Target, the bacterial copper chaperone CopZ: MEKVKLNVKGMSCQHCVKAVESALEAIDGVSSVKVKLSSGTAVVLYDGAKTNVGALKAAINAQGYQAE

Starting antibody Fv: VH: EVKLQESGPSLVKPSQTLSLTCSVTGDSITSQRWSWIRQFPGNRLEYMGFVLSSGSTYYNPSLKSRISITRDTSKNQYYLDLNSVTTEDTAVYYCANGSLAYWGQGTTVTVSS VL: DIELTQSPATLSVTPGNSVSISCRASQSVYAIDDYHLLFWYQQKSHESPRLLIKYASELASGIPSRFSGSGSGTDFTLSINSVETEDLAVYFCQQASGFTRTFGGGTKLEIK

Co-folded model of the target and the binder:
């Protein structure tokens, strides 16, 4: 189980937070997600054998936000 | 607002397959993972597993040989099949979203002759 | 899997007094920064569980401030300050460190 902290630009409300959390939780291999609106970050606990940081970033980008 | 509703038979005979449906409204089932949880007499909760919109699943190892969770994205529904049931499978069955923040009302399933 | 043990199993309280419920994990619950992957639920009679506390200490939306959570590692506490009669329920802890979520056995809060 691996952990990554991503910077997420463009989130402005709790609806945005829930959208990002839900999108990340839909990825095979993601165990848990915490998104913080105040810091604009997403922390993801995941199985590196099933997914990777690139896929996590792509899922956030697909929601209309920038992941770094 | 996401709403979940379980449906299916309330009585199932031993050795048969328990089959339940969860209908989701207020969100697309492609947007996150969707879970099944059950609650036994005496209040104990057991996480059963989840399904992704892709059809990929995770099953609690205690149920792995008997459980199947599937979905139909066109109906915005997902399903639980539990094979070879015994009286020990008598419980309230809940569907819930991935974060376990939204739960259905629960449906009581009794396994009895 | 992480096994969660709650104590006490039953708790009786006079309205206005405060209570605490313990949840102990068989091994350390994962933390994301200061956010432990431990959650608390309230279940009233004939209802589904309701999320109270996220990440050990974060109050869920719409939950009264008399509820609070604390703890880290293996030891976690749900506190209810100035208990009200509507708080009659069973309370569960739940962890999400792995794919299999696990729940504590529950604590029944009774009102005197």
């Amino acid at each position: 189980m691996e952990k990554v902290k991503l910077n997420v630009k463009g989130m402005s409300c709790q609806h945005c937070v829930k959208a990002v959390e839900s999108a990340l939780e839909a990825i095979d291999g993601v165990s848990s997600v915490k998104v913080k609106l105040s810091s604009g970050t997403a922390v993801v606990l995941y199985d590196g054998a099933k997914t990777n940081v690139g896929a996590l970033k792509a899922a956030i980008n697909a929601q209309g936000y920038q992941a770094e | 607002e996401v709403k979940l509703q379980e449906s299916g038979p309330s009585l199932v005979k031993p050795s048969q397959t328990l089959s339940l449906t969860c209908s989701v409204t207020g969100d697309s089932i492609t947007s996150q993972r969707w879970s099944w949880i059950r609650q036994f007499p005496g209040n104990r909760l057991e996480y059963m597993g989840f399904v992704l919109s892709s059809g990929s699943t995770y099953y609690n190892p205690s149920l792995k040989s008997r459980i199947s969770i599937t979905r139909d994205t066109s109906k915005n529904q997902y399903y639980l099949d539990l094979n070879s049931v015994t009286t020990e499978d008598t419980a309230v069955y809940y569907c819930a979203n991935g974060s376990l923040a939204y739960w259905g009302q629960g449906t009581t399933v009794t396994v009895s002759s | 899997d992480i096994e969660l043990t709650q104590s006490p199993a039953t708790l009786s309280v006079t309205p206005g007094n405060s209570v605490s419920i313990s949840c102990r994990a068989s091994q350390s619950v994962y933390a994301i920064d200061d956010y432990h992957l431990l959650f608390w639920y309230q279940q009233k009679s004939h209802e589904s569980p309701r999320l109270l506390i996220k990440y050990a200490s974060e109050l869920a939306s719409g939950i009264p401030s008399r509820f609070s959570g604390s703890g880290s590692g293996t030891d976690f506490t749900l506190s209810i300050n100035s208990v009200e009669t509507e708080d009659l329920a069973v309370y569960f802890c739940q962890q999400a460190s792995g794919f299999t979520r696990t729940f504590g056995g529950g604590t029944k809060l009774e009102i005197k």

The site runs from the end of a CopZ helix (E25, A26), through a loop (D28 to V30), onto a sheet bearing S31, S32, V43, L45 and the lysines K5, K34 and K36. VH meets the helix and loop, while VL mostly covers the sheet. Numbering is sequential along each chain, and residues without a VH or VL label belong to CopZ. None of these binders has been made or assayed, so structures and outcomes alike are computed.

The first variant is VH A101D, in CDR-H3, where the alanine makes no lasting contact. Carrying it, the binder is probably stronger than the starting design. The aspartate forms a salt bridge with K18 on the helix, so the gain likely comes from pairing a charge the alanine could not. This becomes the parent, the best design so far, on which the next variant is built.

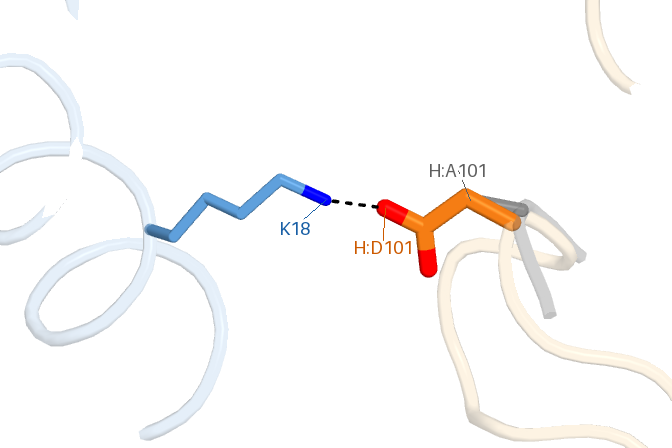
VH A101D with CopZ K18, showing the old side chain in gray, the new one in orange and target residues in blue. The close-ups each come from a single predicted structure, whose polar contacts are dashed; the text goes by what most predictions agree on, which may be fewer bonds.

VH S31G removes a CDR-H1 side chain that only grazes S22, A23 and A26. The binder with this substitution is predicted to outbind the parent, and it is carried forward. Glycine grazes the same residues, so contacts don't explain the gain; extra backbone freedom is one possibility.

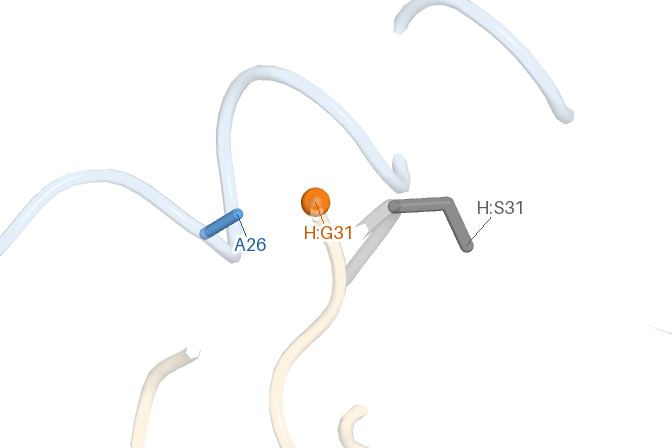
VH S31G beside CopZ A26.

VL R101H replaces a CDR-L3 arginine that hydrogen-bonds to the backbone of S31. Basically, it pushes predicted binding far downward. Histidine makes no steady contact, probably because it is too short to reach that backbone. The arginine stays.

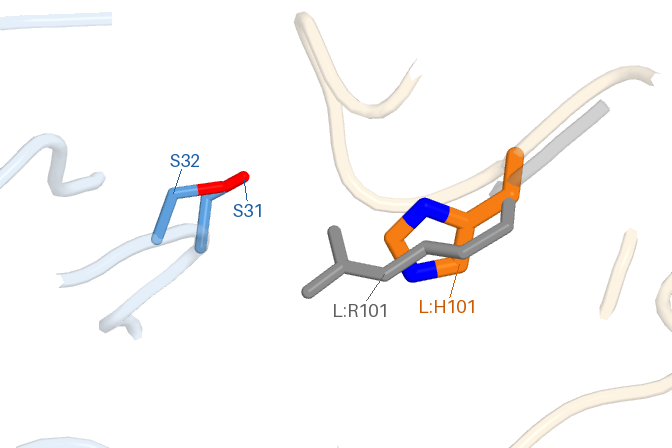
VL R101H with CopZ S31 and S32.

VL Y35R changes a CDR-L1 tyrosine lying against K34 and K36. With it, the binder is probably much weaker than the parent, and it is dropped. The model cannot place this variant reliably, so there are no new contacts to read. Repulsion between the arginine and the lysines is a reasonable guess.

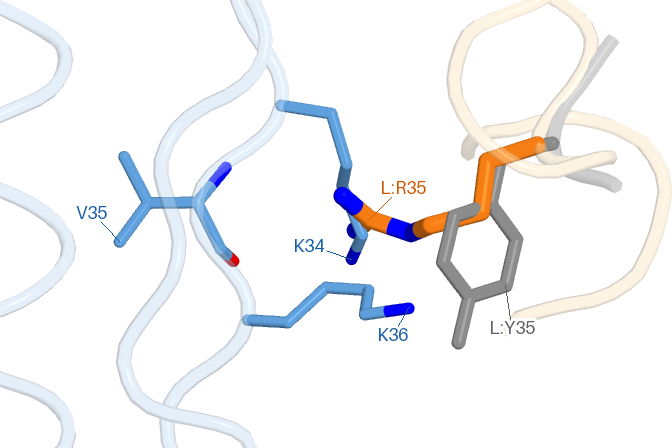
VL Y35R, laid onto the parent's pose, with CopZ K34, V35 and K36.

VH R33V takes out a CDR-H1 arginine that rests on E25 and hydrogen-bonds to the backbone of E25, V30 and S31. This binder is predicted to underperform the parent badly and is discarded. Again, no trustworthy binding geometry emerges. Valine has neither the reach nor the side-chain donors for those bonds, which suggests the arginine anchors the complex.

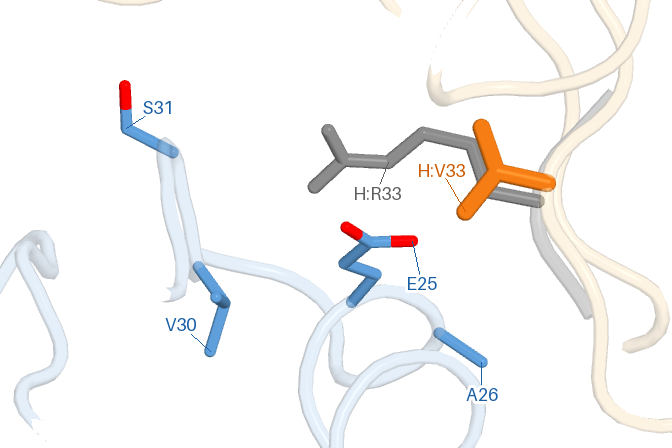
VH R33V with CopZ E25, A26, V30 and S31.

Next, VH L52I comes together with VL Y30P/Y35D. The CDR-H2 leucine sits against A26 and D28, VL Y30 against L45, and VL Y35 against K34 and K36. Together they push predicted binding upward, and all three enter the parent.

The isoleucine keeps the leucine's contacts, the proline lets go of L45, and the aspartate forms salt bridges with K34 and K36. Elsewhere, VL I32 picks up L45, VL D33 pairs with K3 and VH S56 hydrogen-bonds to D28, while some VL contacts with S31 and S32 disappear. Charge pairing is a plausible cause, but this variant cannot apportion the credit.

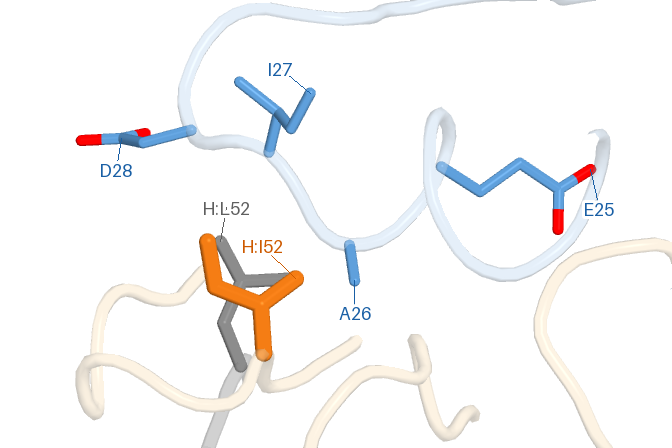
VH L52I, one of this variant's substitutions, with CopZ E25, A26, I27 and D28.

VL G98R puts a long side chain on a CDR-L3 glycine that just brushes M1, S31 and S32. Carrying it, the binder is probably weaker than the parent, so the glycine stays. The arginine only skims S31, and CDR-L1 contacts reshuffle, with VL I32 losing L45. The added bulk may disturb the fit without finding a partner.

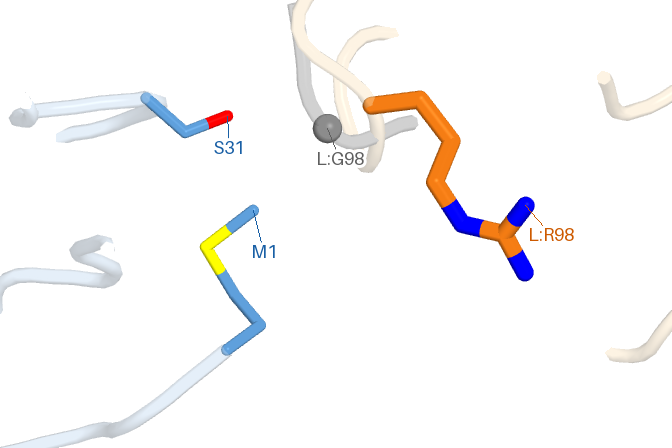
VL G98R with CopZ M1 and S31.

VH I52R swaps the isoleucine on A26 and D28 for a charged residue. The resulting binder is expected to fall far short of the parent and is not kept. The arginine does form a salt bridge with D28 and hydrogen bonds to the backbone of I27 and V30. However, VH R33 loses its bond to E25, and VH S56 its bond to D28. The newcomer seems to compete with neighbors already serving this loop.

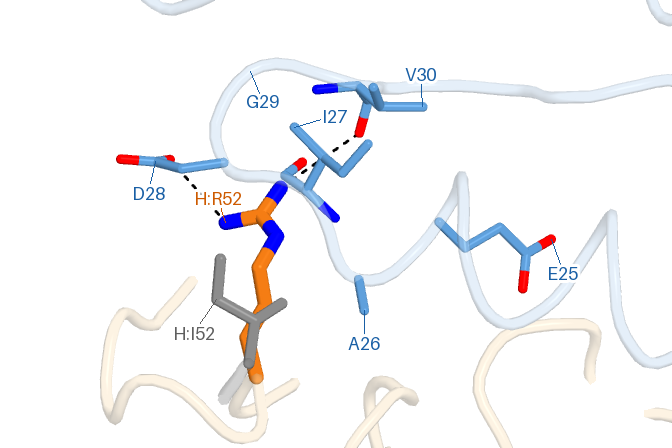
VH I52R with CopZ E25 through V30.

VL R101H returns on the current parent, whose arginine still bonds to the S31 backbone. It pushes predicted binding downward, though less steeply than before, and is set aside. Histidine again finds no stable partner. VL I32 gains contact with S32 and V33, but this apparently cannot replace the hydrogen bond.

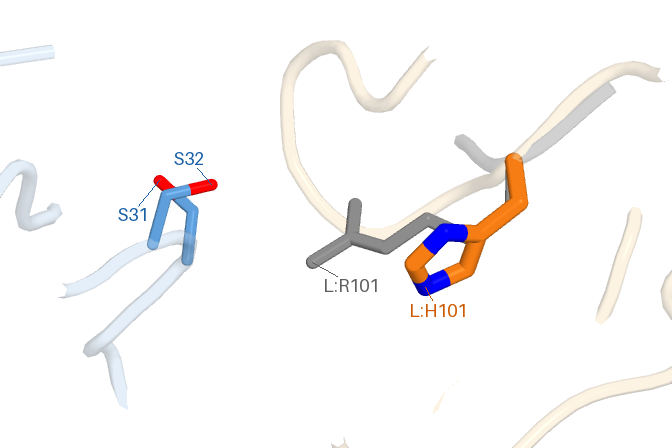
VL R101H on the current parent, with CopZ S31 and S32.

VL A31K changes a CDR-L1 alanine that by now has no persistent contact. With the lysine, the binder is probably stronger, and it becomes the parent. The new side chain only brushes L45. Around it, VL I32 gains S32 and V33, and VL D33 gains V43 but loses K3. VL D35 gives up its K36 salt bridge and its packing against K34, retaining the K34 salt bridge. Any benefit looks indirect, perhaps a reseated loop, and the contacts don't settle it.

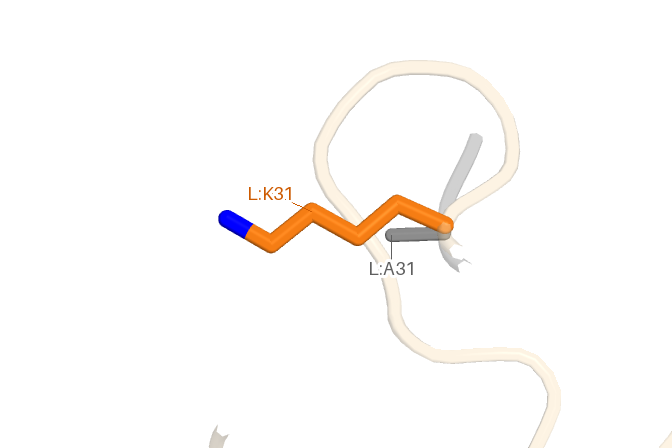
VL A31K, with no CopZ residue close enough to be drawn.

VH I52R is tried on this parent too, with the isoleucine still against A26 and D28. The binder is again predicted to underperform by a wide margin, so isoleucine remains. The arginine pairs with D28, while VH S56 loses that residue entirely. Displacing the serine's hydrogen bond is common to both attempts and may be part of the cost.

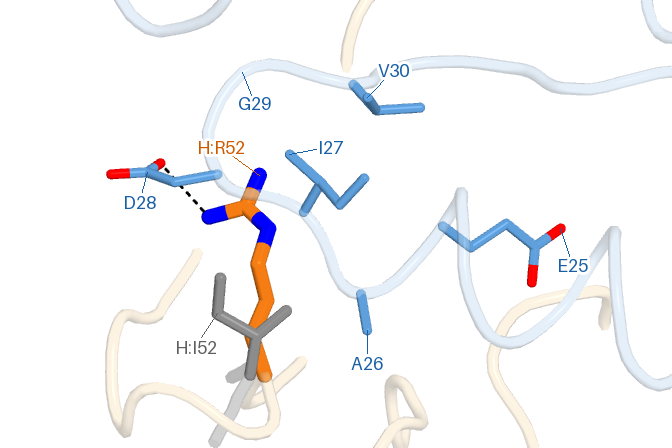
VH I52R in the VL A31K background, with CopZ E25 through V30.

VL D35Y restores the original tyrosine in place of the aspartate paired with K34. Basically, this moves predicted binding downward, and the aspartate is retained. The tyrosine lies against K34 and K36 and hydrogen-bonds to K36, while VL D33 and VL E58 regain salt bridges with K3 and K34. This isolates one part of the earlier triple substitution and suggests that the aspartate helps. With the arginine result, it points to charge: beside these lysines, negative seems best, neutral workable and positive poor.

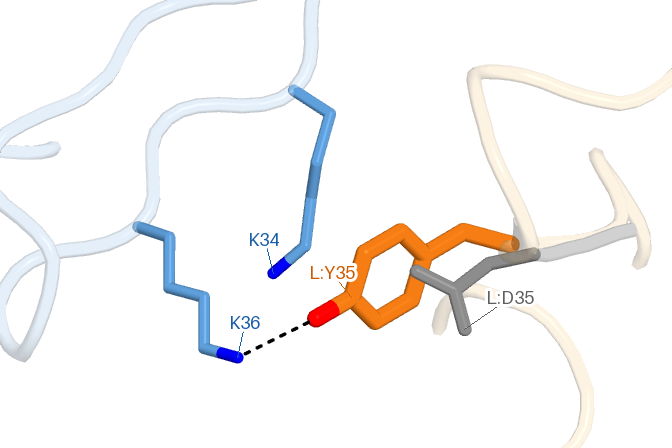
VL D35Y with CopZ K34 and K36.

VL L37Y enlarges a CDR-L1 leucine resting on S32. Carrying it, the binder is probably weaker than the parent, and the leucine stays. The tyrosine spreads over S32, K34 and L45, but VL I32 loses S32, V33 and K34. The ring likely crowds the isoleucine out of a better fit.

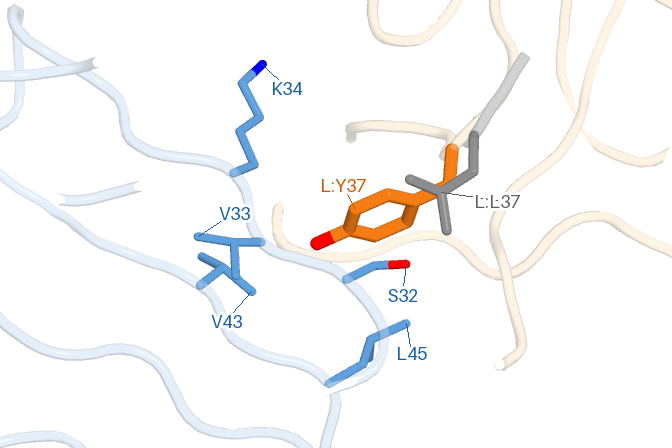
VL L37Y with CopZ S32, V33, K34, V43 and L45.

Another variant combines VH Q32H/S99H with VL I32Q. In the parent, VH Q32 lightly touches S22 and A26, VH S99 hydrogen-bonds to K18, and VL I32 nestles against S32, V33, K34, V43 and L45. This binder is predicted to underperform the parent severely, and none of the substitutions is kept.

VH H32 hydrogen-bonds to S22, and VH H99 trades K18 for E21 and E25. VL Q32 keeps the isoleucine's neighbors and adds hydrogen bonds to the backbone of S32 and V43. Burying a polar amide against V43 and L45 could be costly, as could losing the K18 bond, but no single substitution can be blamed.

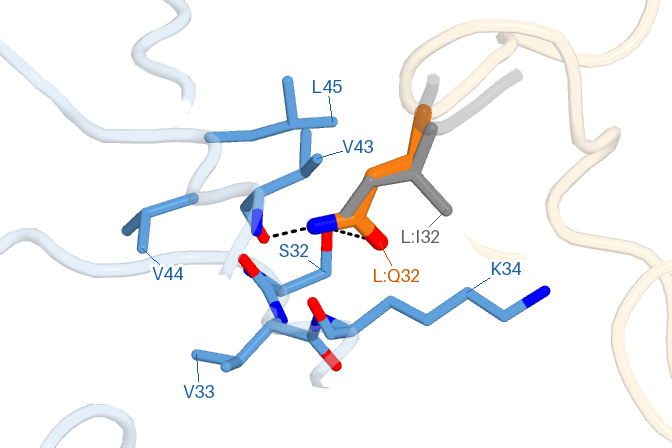
VL I32Q, one of this variant's substitutions, with CopZ S32, V33, K34, V43, V44 and L45.

VH Y102V shrinks a CDR-H3 tyrosine that makes only glancing contact with K18. Predicted binding basically goes nowhere, and the parent stands. Valine makes no regular contact, so the ring probably contributes little to the interface.

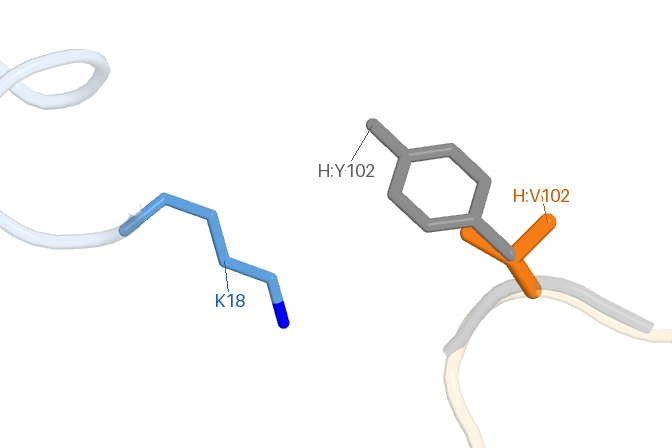
VH Y102V with CopZ K18.

The best design overall carries VH S31G/L52I/A101D and VL Y30P/A31K/Y35D. It has a confidently modelled interface and is predicted to bind far better than the start.

Its sequence: VH: EVKLQESGPSLVKPSQTLSLTCSVTGDSITGQRWSWIRQFPGNRLEYMGFVISSGSTYYNPSLKSRISITRDTSKNQYYLDLNSVTTEDTAVYYCANGSLDYWGQGTTVTVSS VL: DIELTQSPATLSVTPGNSVSISCRASQSVPKIDDDHLLFWYQQKSHESPRLLIKYASELASGIPSRFSGSGSGTDFTLSINSVETEDLAVYFCQQASGFTRTFGGGTKLEIK

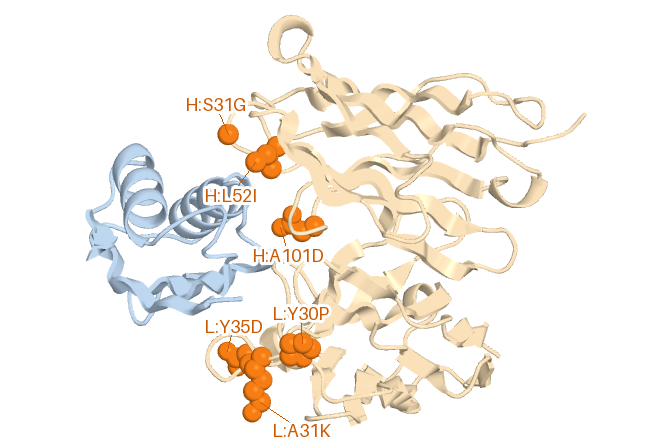
The whole final complex, with CopZ in pale blue, the Fv in pale orange and side chains that differ from the start as orange spheres.

For this target, the predictions favor arginines at VH 33 and VL 101, where they reach the backbone around E25, V30 and S31. They favor aspartates facing lysines: VH D101 at K18 and VL D35 at K34. Compact aliphatic side chains suit VH 52 and VL 37, and glycine suits VH 31 and VL 98. Lysine is preferred to alanine at VL 31 for unclear reasons, while VH 102 accepts tyrosine or valine.

The modelled interface also rests on VL I32 against V43 and L45, VL D33 at K5, VL Y55 at V33 and K34, VL F99 along G29 to S31, VH S56 at D28 and VH S99 at K18, though none was varied alone. The predictions argue against shortening either arginine, putting positive charge at VL 35, or adding bulk at VH 52, VL 37 or VL 98, where even new contacts can come at a neighbor's expense.